# Nanobody substitutions against a HigB family toxin

The target is a type II toxin-antitoxin system HigB family toxin from Gammaproteobacteria.

Target sequence: MRVITTTRIKQAMLQYPQWRVGLDLWIATFNQKGLSVVSYQEVRDKWKQASGWNTDRVAGARLKNEDDSYGSIYDLYIFDIHGTDCRILSKISKGTIYIRAVFSHAEYDKWCNNNIHQGKMKKR

Starting nanobody, numbered sequentially along the chain: QVQLQESGGGLVQAGGSLRLSCTTSGFTFSFYRDSWFRQAPGEEREFVGAIHSVSGYTDYADSVKGRFTISRDNAKNTFYLQMNSLKTEDTAVYYCARSDYFDSDGDDAVWGQGTQVTVSS

Structure prediction before any mutation:
Amino acid sequence: MRVITTTRIKQAMLQYPQWRVGLDLWIATFNQKGLSVVSYQEVRDKWKQASGWNTDRVAGARLKNEDDSYGSIYDLYIFDIHGTDCRILSKISKGTIYIRAVFSHAEYDKWCNNNIHQGKMKKR
Amino acid sequence: QVQLQESGGGLVQAGGSLRLSCTTSGFTFSFYRDSWFRQAPGEEREFVGAIHSVSGYTDYADSVKGRFTISRDNAKNTFYLQMNSLKTEDTAVYYCARSDYFDSDGDDAVWGQGTQVTVSS
């Protein structure tokens, strides 16, 4: 499993000491050669086994585009980070995790309100 | 620049135990992974295990799981490889290494000089 834009994780660890342990564990879990996960359930189970914390998925159909239309061919994966208010927002494609953002819970809620259609699927 | 020095290698009978130490000094990365590797004559270097600097998450090669344990003592700037139930196949030069774990391949790691472990039957 390859993780792209690990710089976003490093910057969050430098800025927020309270997130460091959880973010370190997340990198250790997913940035591994030889790890192969292909489904949301496999990703969620892997993170739950490593951390005890959850992973949510938002269907791409509910994600807002720049032109205010909705629809992405990729789902959004949201990782809860070790009992902190931190969330990793990502896309997963062909054995690669693309980090979109690392948010506080407040930033995540604001982003969801602006970017997800009728957000019964968003994680709080 | 960070420097690493292994110690604790030697001759041990099969079924025995040995603890290796790696002492670190100098500058270090903000967030790093400390690792053990080994190399037998005529073979490529093999990953043994690693420990993450912040979480303490450990990972091991399948060949050593349940027998080897990595730990650390930050006050002594030292990390360890406890090797139990040793087999003749564990005979190798053991190297410690430190890398920035945001560098995904470890080729930029800082290496120790190696310590010989010989397991006799």

All structures and outcomes described here are computed predictions, and none has been measured in an experiment.

## S55Y + S104T

Binder S55, in CDR2, hydrogen-bonds to target D24 through both backbone and side chain and rests against L25, while S104, in CDR3, only grazes target N31 and K33. The S55Y + S104T mutant ranks far worse than the starting design. It has no reliable placement on the target, plausibly because tyrosine is too large for the serine's site.

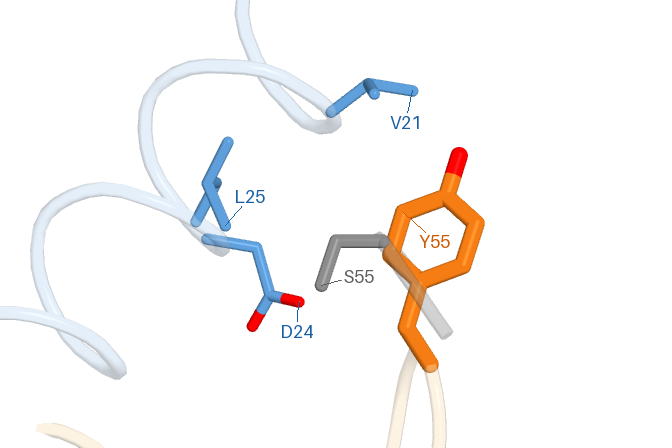
S55Y near target V21, D24 and L25, with the old side chain in gray, the new one in orange and target residues in blue. Only one of the repeated predictions is pictured each time, with dashes for its possible hydrogen bonds; the description keeps to bonds found in a majority of the models.

## H52V + V54W

H52V removes a histidine that hydrogen-bonds to target D24 and touches A28, and V54W enlarges a valine lying against target R20, V21 and D24. The pair ranks far worse, with no dependable pose. Either the lost ring or the added bulk could be responsible.

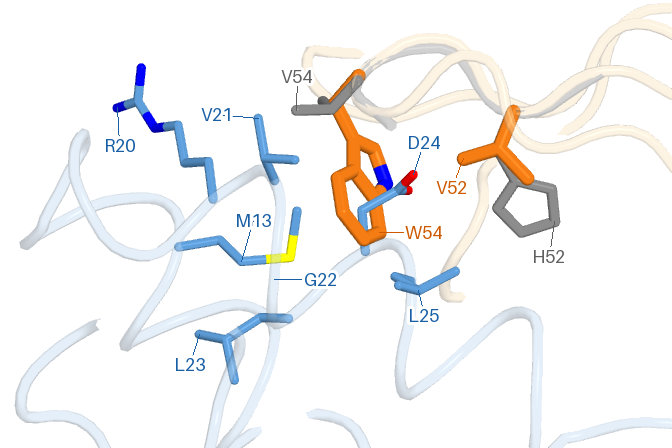
H52V + V54W overlaid on the earlier pose, beside target M13 and R20 through L25.

## H52K

H52K alone puts lysine in place of the histidine facing target D24 and A28. It ranks worse, and the starting design stays ahead. No convincing pose emerges, which suggests that a flexible positive charge cannot replace the ring, even beside an aspartate.

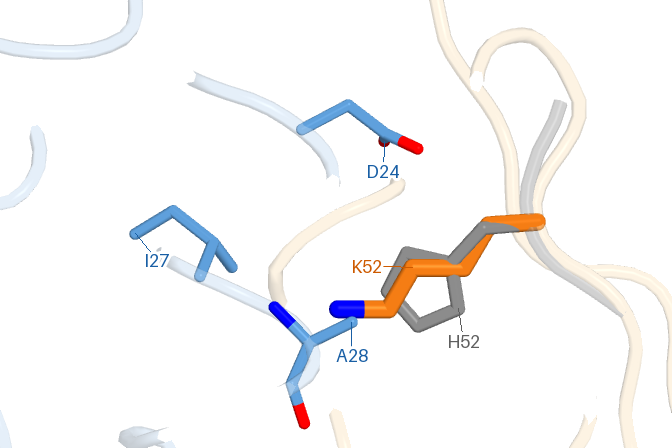
H52K overlaid on the earlier pose, with target D24, I27 and A28.

## H52Y + G106D

H52Y sets a larger ring against target D24 and A28, while G106D changes a CDR3 glycine with no lasting target contact. This mutant ranks better and becomes the best design so far. Y52 touches both target residues without the histidine's hydrogen bond, and binder Y101 gains a backbone hydrogen bond to target N31. Aromatic packing may matter more than the lost bond, although G106D could also contribute.

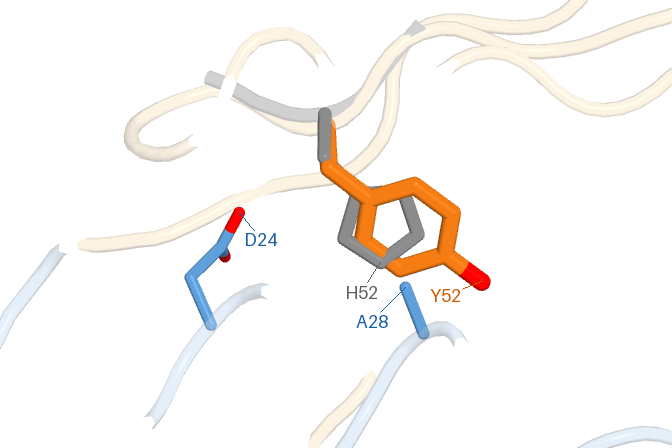
H52Y beside target D24 and A28.

## F31V + F102D

F31V shrinks a CDR1 ring covering target M13, L14 and R20. F102D replaces a CDR3 ring nestled among target T6, I9, K10, M13 and I27, at a position that also makes a backbone hydrogen bond to T6. Together they rank far worse and cannot be placed reliably. Losing two rings and bringing a charge to a largely nonpolar patch is the likely cause.

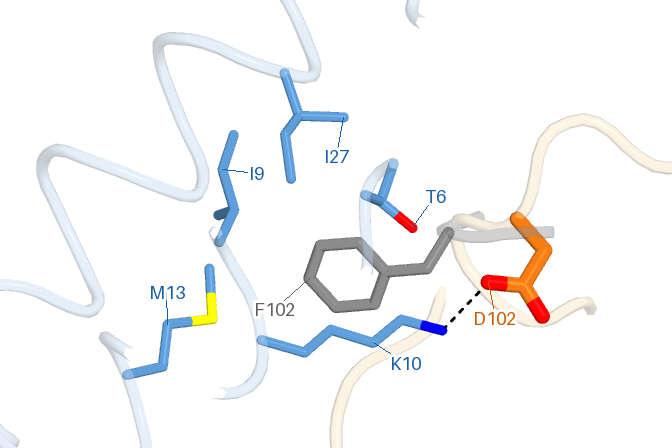
F102D among target T6, I9, K10, M13 and I27.

## Y52N + D108Y

Y52N removes the ring on target D24 and A28, and D108Y alters a CDR3 aspartate that has no regular target partner. The result ranks far worse, and its pose is uncertain. Asparagine probably offers too little packing surface, but its effect is not isolated.

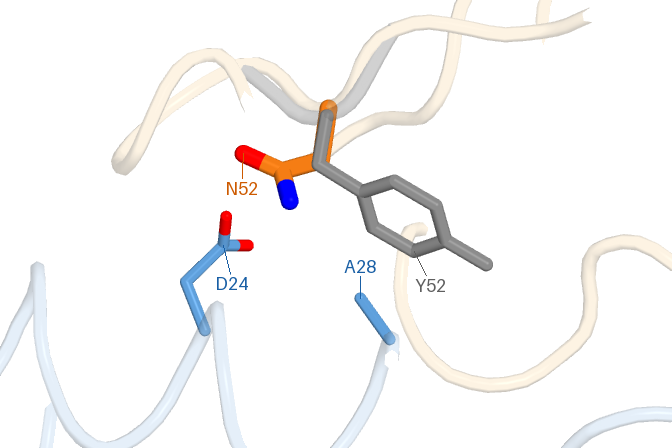
Y52N overlaid on the earlier pose, with target D24 and A28.

## Y52I

On its own, Y52I trades the tyrosine at target D24 and A28 for a branched aliphatic side chain. It ranks far worse and yields no trustworthy pose. Hydrophobicity alone seems insufficient here, and the flat shape of a ring may be what counts.

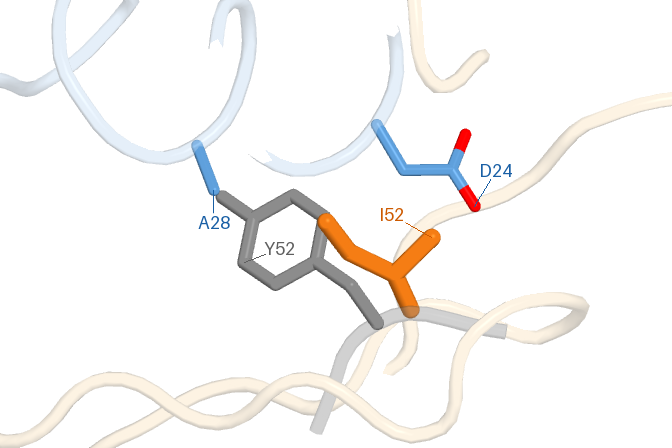
Y52I next to target D24 and A28.

## V54L + S104G

V54L lengthens the side chain against target R20, V21 and D24, and S104G removes one that brushes target N31. The mutant ranks better, so both substitutions are carried forward. L54 keeps the valine's partners, G104 makes no steady contact, and binder F31 now reaches target K10. The salt bridge from binder D100 to target K10 disappears, as does the bond from binder Y101 to target N31. Leucine may fill its site more fully, or glycine may relax CDR3.

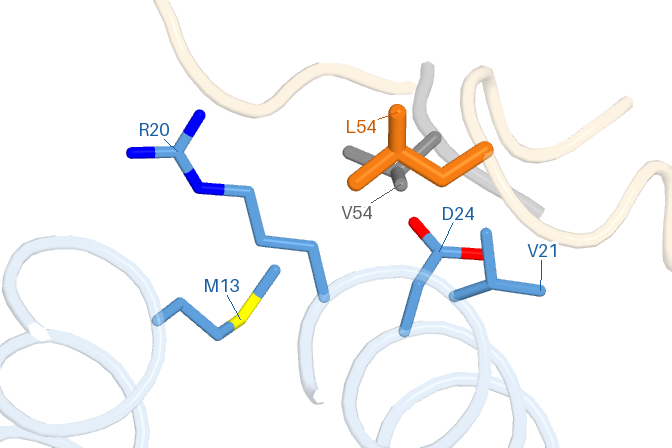
V54L with target M13, R20, V21 and D24.

## Y57F + F102Y

Binder Y57 lies on target L25 and A28 and hydrogen-bonds to Q32, while binder F102 occupies the patch around target I9 and I27. Y57F + F102Y, which removes one hydroxyl and adds another, ranks worse.

The pose shifts, and F57 retains only target L25. Y102 leaves target I9 and hydrogen-bonds to D24 and, through the backbone, N31. Other hydrogen bonds form in CDR3, but binder F31 loses target L14 and R20, and binder Y52 loses target D24. The new bonds apparently do not repay the lost contacts.

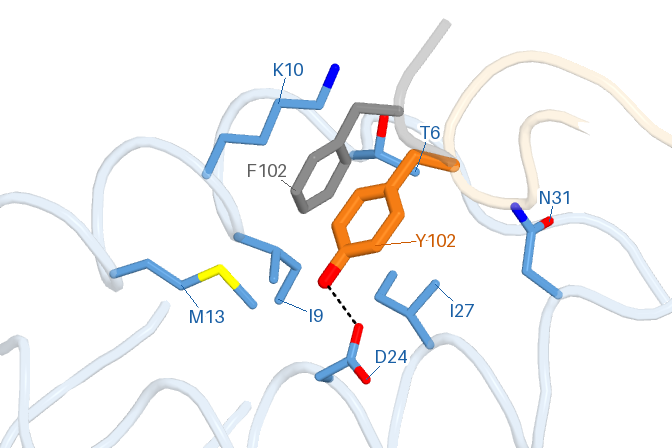
F102Y with target T6, I9, K10, M13, D24, I27 and N31.

## Y52K + F102Y

Y52K replaces the ring on target D24 and A28, and F102Y adds a hydroxyl in the patch around target I9. This combination ranks far worse, with no credible pose. That fits the earlier result for lysine at binder position 52, though F102Y may share the cost.

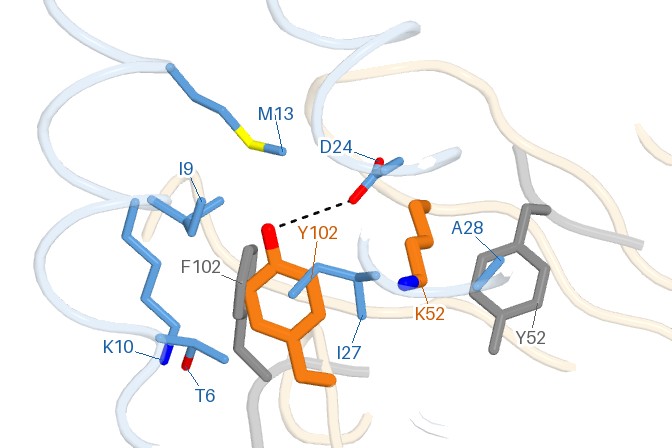
Y52K + F102Y with target T6, I9, K10, M13, D24, I27 and A28.

## L54D + F102Y

L54D changes the leucine on target R20, V21 and D24, while F102Y again alters the ring near target I9. The mutant ranks far worse and lacks a well-defined pose. Aspartate would pack poorly on target V21 and could be repelled by D24, but the two substitutions cannot be separated.

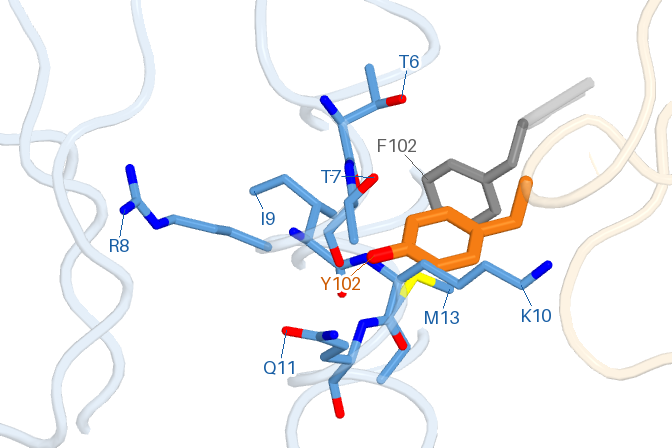
F102Y overlaid on the earlier pose, with target T6 through Q11 and M13.

## Y101K

Binder Y101 hydrogen-bonds to target D24 and leans on both D24 and I27. Y101K ranks far worse, leaving no reliable placement. Lysine could in principle pair with the aspartate, so the result suggests that the ring and its rigidly held hydroxyl matter more than charge.

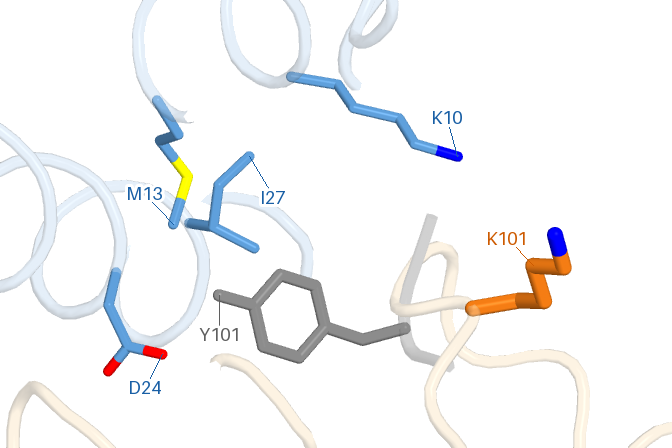
Y101K overlaid on the earlier pose, with target K10, M13, D24 and I27.

## S53K + S55Y

S53K lengthens a serine that only skims target D24, and S55Y replaces the one that hydrogen-bonds to D24 and touches L25. The pair ranks far worse, without a dependable pose. Both mutants containing S55Y fare alike, which points to crowding, although neither tests it alone.

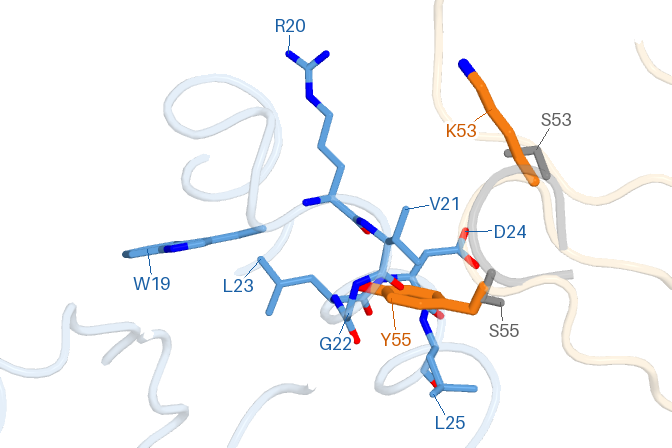
S53K + S55Y overlaid on the earlier pose, along target W19 through L25.

## S55N + F102Y

S55N modestly enlarges the serine bonded to target D24, and F102Y modifies the ring beside target I9 and I27. This mutant ranks worse. N55 hydrogen-bonds to target D24 and the backbone of V21, but lacks the serine's backbone bond and packing. Y102 again bonds to target D24 and N31, while binder F31 loses target L14 and R20 and binder Y52 loses target D24. The same losses accompany Y57F + F102Y, hinting that the added hydroxyl draws the binder away from its packing.

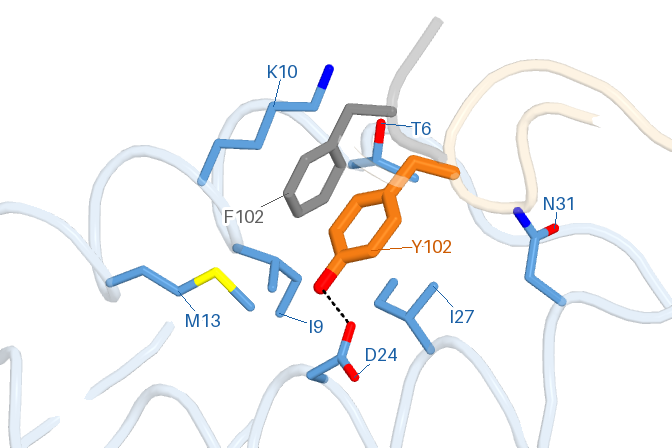
F102Y surrounded by target T6, I9, K10, M13, D24, I27 and N31.

## L54N + S55T

L54N makes the side chain on target R20, V21 and D24 polar, and S55T adds a methyl to the serine at target D24 and L25. The outcome is a far worse rank and an unresolved pose. Weaker nonpolar packing, crowding near target D24, or both could account for it.

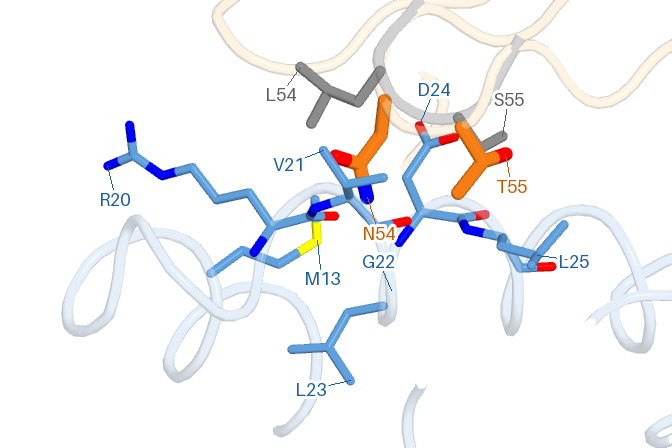
L54N + S55T overlaid on the earlier pose, with target M13 and R20 through L25.

## D108N

D108N neutralizes a binder aspartate that has no persistent target contact. It ranks better and joins the best design so far. N108 has no steady partner either, and binder Y101 stops packing against target D24 while keeping its hydrogen bond. The contacts do not explain the gain.

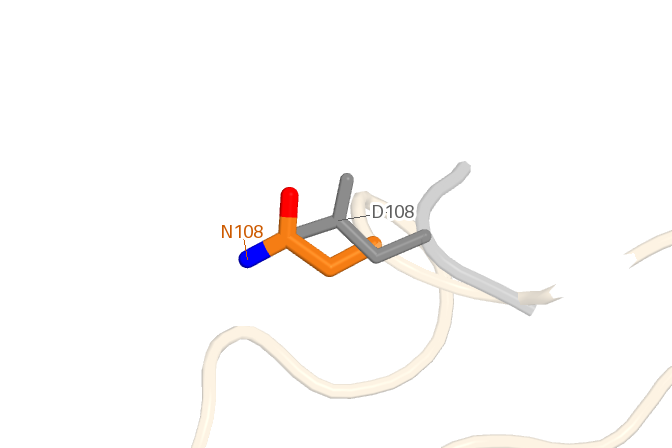
D108N, with no target residue near enough to draw.

## F31R + Y52H

F31R puts a charge where phenylalanine covers target K10, M13, L14 and R20, and Y52H restores histidine where tyrosine rests on target A28. The mutant ranks far worse.

In a shifted pose, R31 forms a salt bridge with target D24 but sits close to the positive R20. H52 keeps target A28, and binder R33 picks up target A28, N31 and Q32. However, binder S55 loses its bonds to target D24, and binder L54 leaves target V21. Arginine may be competing with CDR2 for the aspartate.

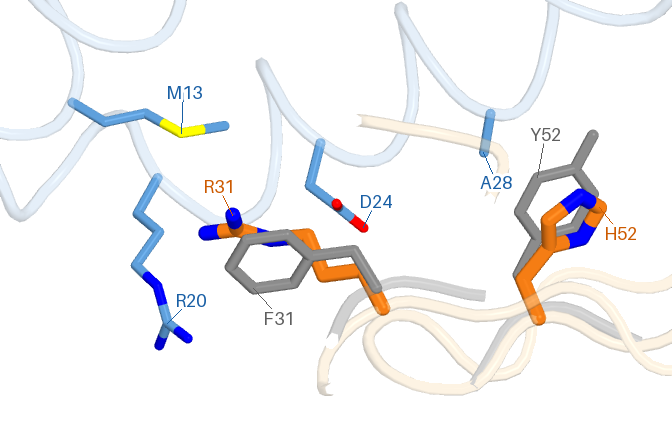
F31R + Y52H with target M13, R20, D24 and A28, the old binder overlaid on the new pose.

## F31M + Y32N

F31M swaps the ring on target K10, M13, L14 and R20 for a flexible chain, and Y32N replaces a tyrosine in marginal contact with target D24. These substitutions rank far worse. M31 touches only target M13, and binder L54 loses target V21. Methionine seems unable to cover the same surface, though Y32N may also unsettle CDR1.

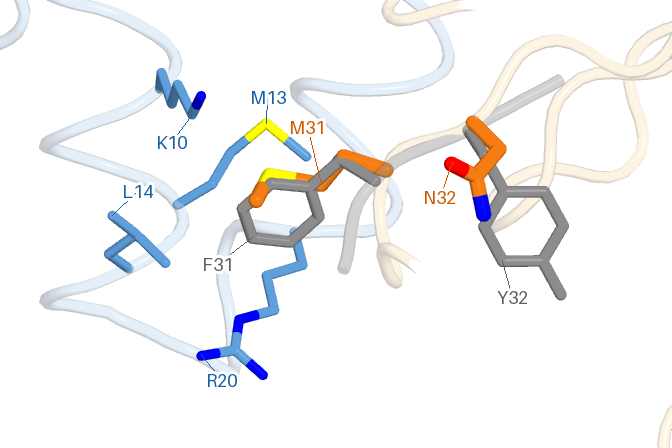
F31M + Y32N with target K10, M13, L14 and R20.

## H52Y + V54L + S104G + G106D + D108N

The best design overall carries these five substitutions. It ranks far better than the start, and its interface is predicted with moderate confidence.

Final sequence: QVQLQESGGGLVQAGGSLRLSCTTSGFTFSFYRDSWFRQAPGEEREFVGAIYSLSGYTDYADSVKGRFTISRDNAKNTFYLQMNSLKTEDTAVYYCARSDYFDGDDDNAVWGQGTQVTVSS

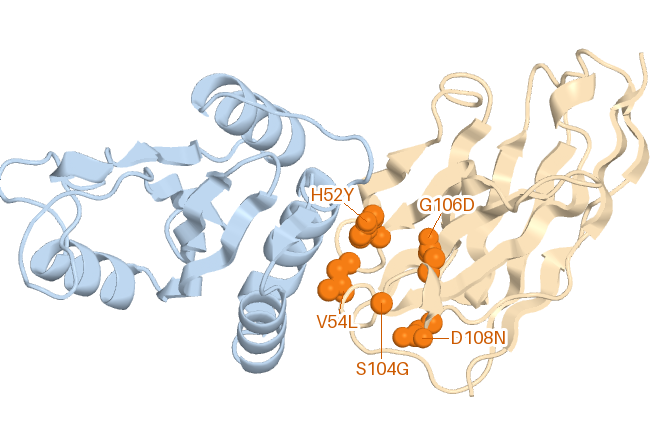
The whole final complex, with the target in pale blue, the binder in pale orange and side chains that differ from the start as orange spheres.

The predictions favor a binder that covers the target's helical surface with nonpolar side chains and meets target D24 with neutral hydrogen-bond donors. Phenylalanine suits binder position 31, over target K10, M13, L14 and R20, and position 102, among target T6, I9, K10, M13 and I27. Binder S55 and Y101 supply the bonds to D24. In CDR2, the favored design has an aromatic ring at 52 against target A28, leucine at 54 against target V21, and tyrosine at 57 reaching target L25, A28 and Q32. Away from the interface, asparagine is preferred to aspartate at binder position 108.

The clearest things to avoid in the binder are lysine at 52 or 101 and isoleucine at 52, each tested alone. Paired substitutions also argue against enlarging S55, making position 54 polar or very bulky, removing the ring at 31, and adding a hydroxyl or charge at 102. In these predictions, new hydrogen bonds and salt bridges do not compensate for disrupted packing.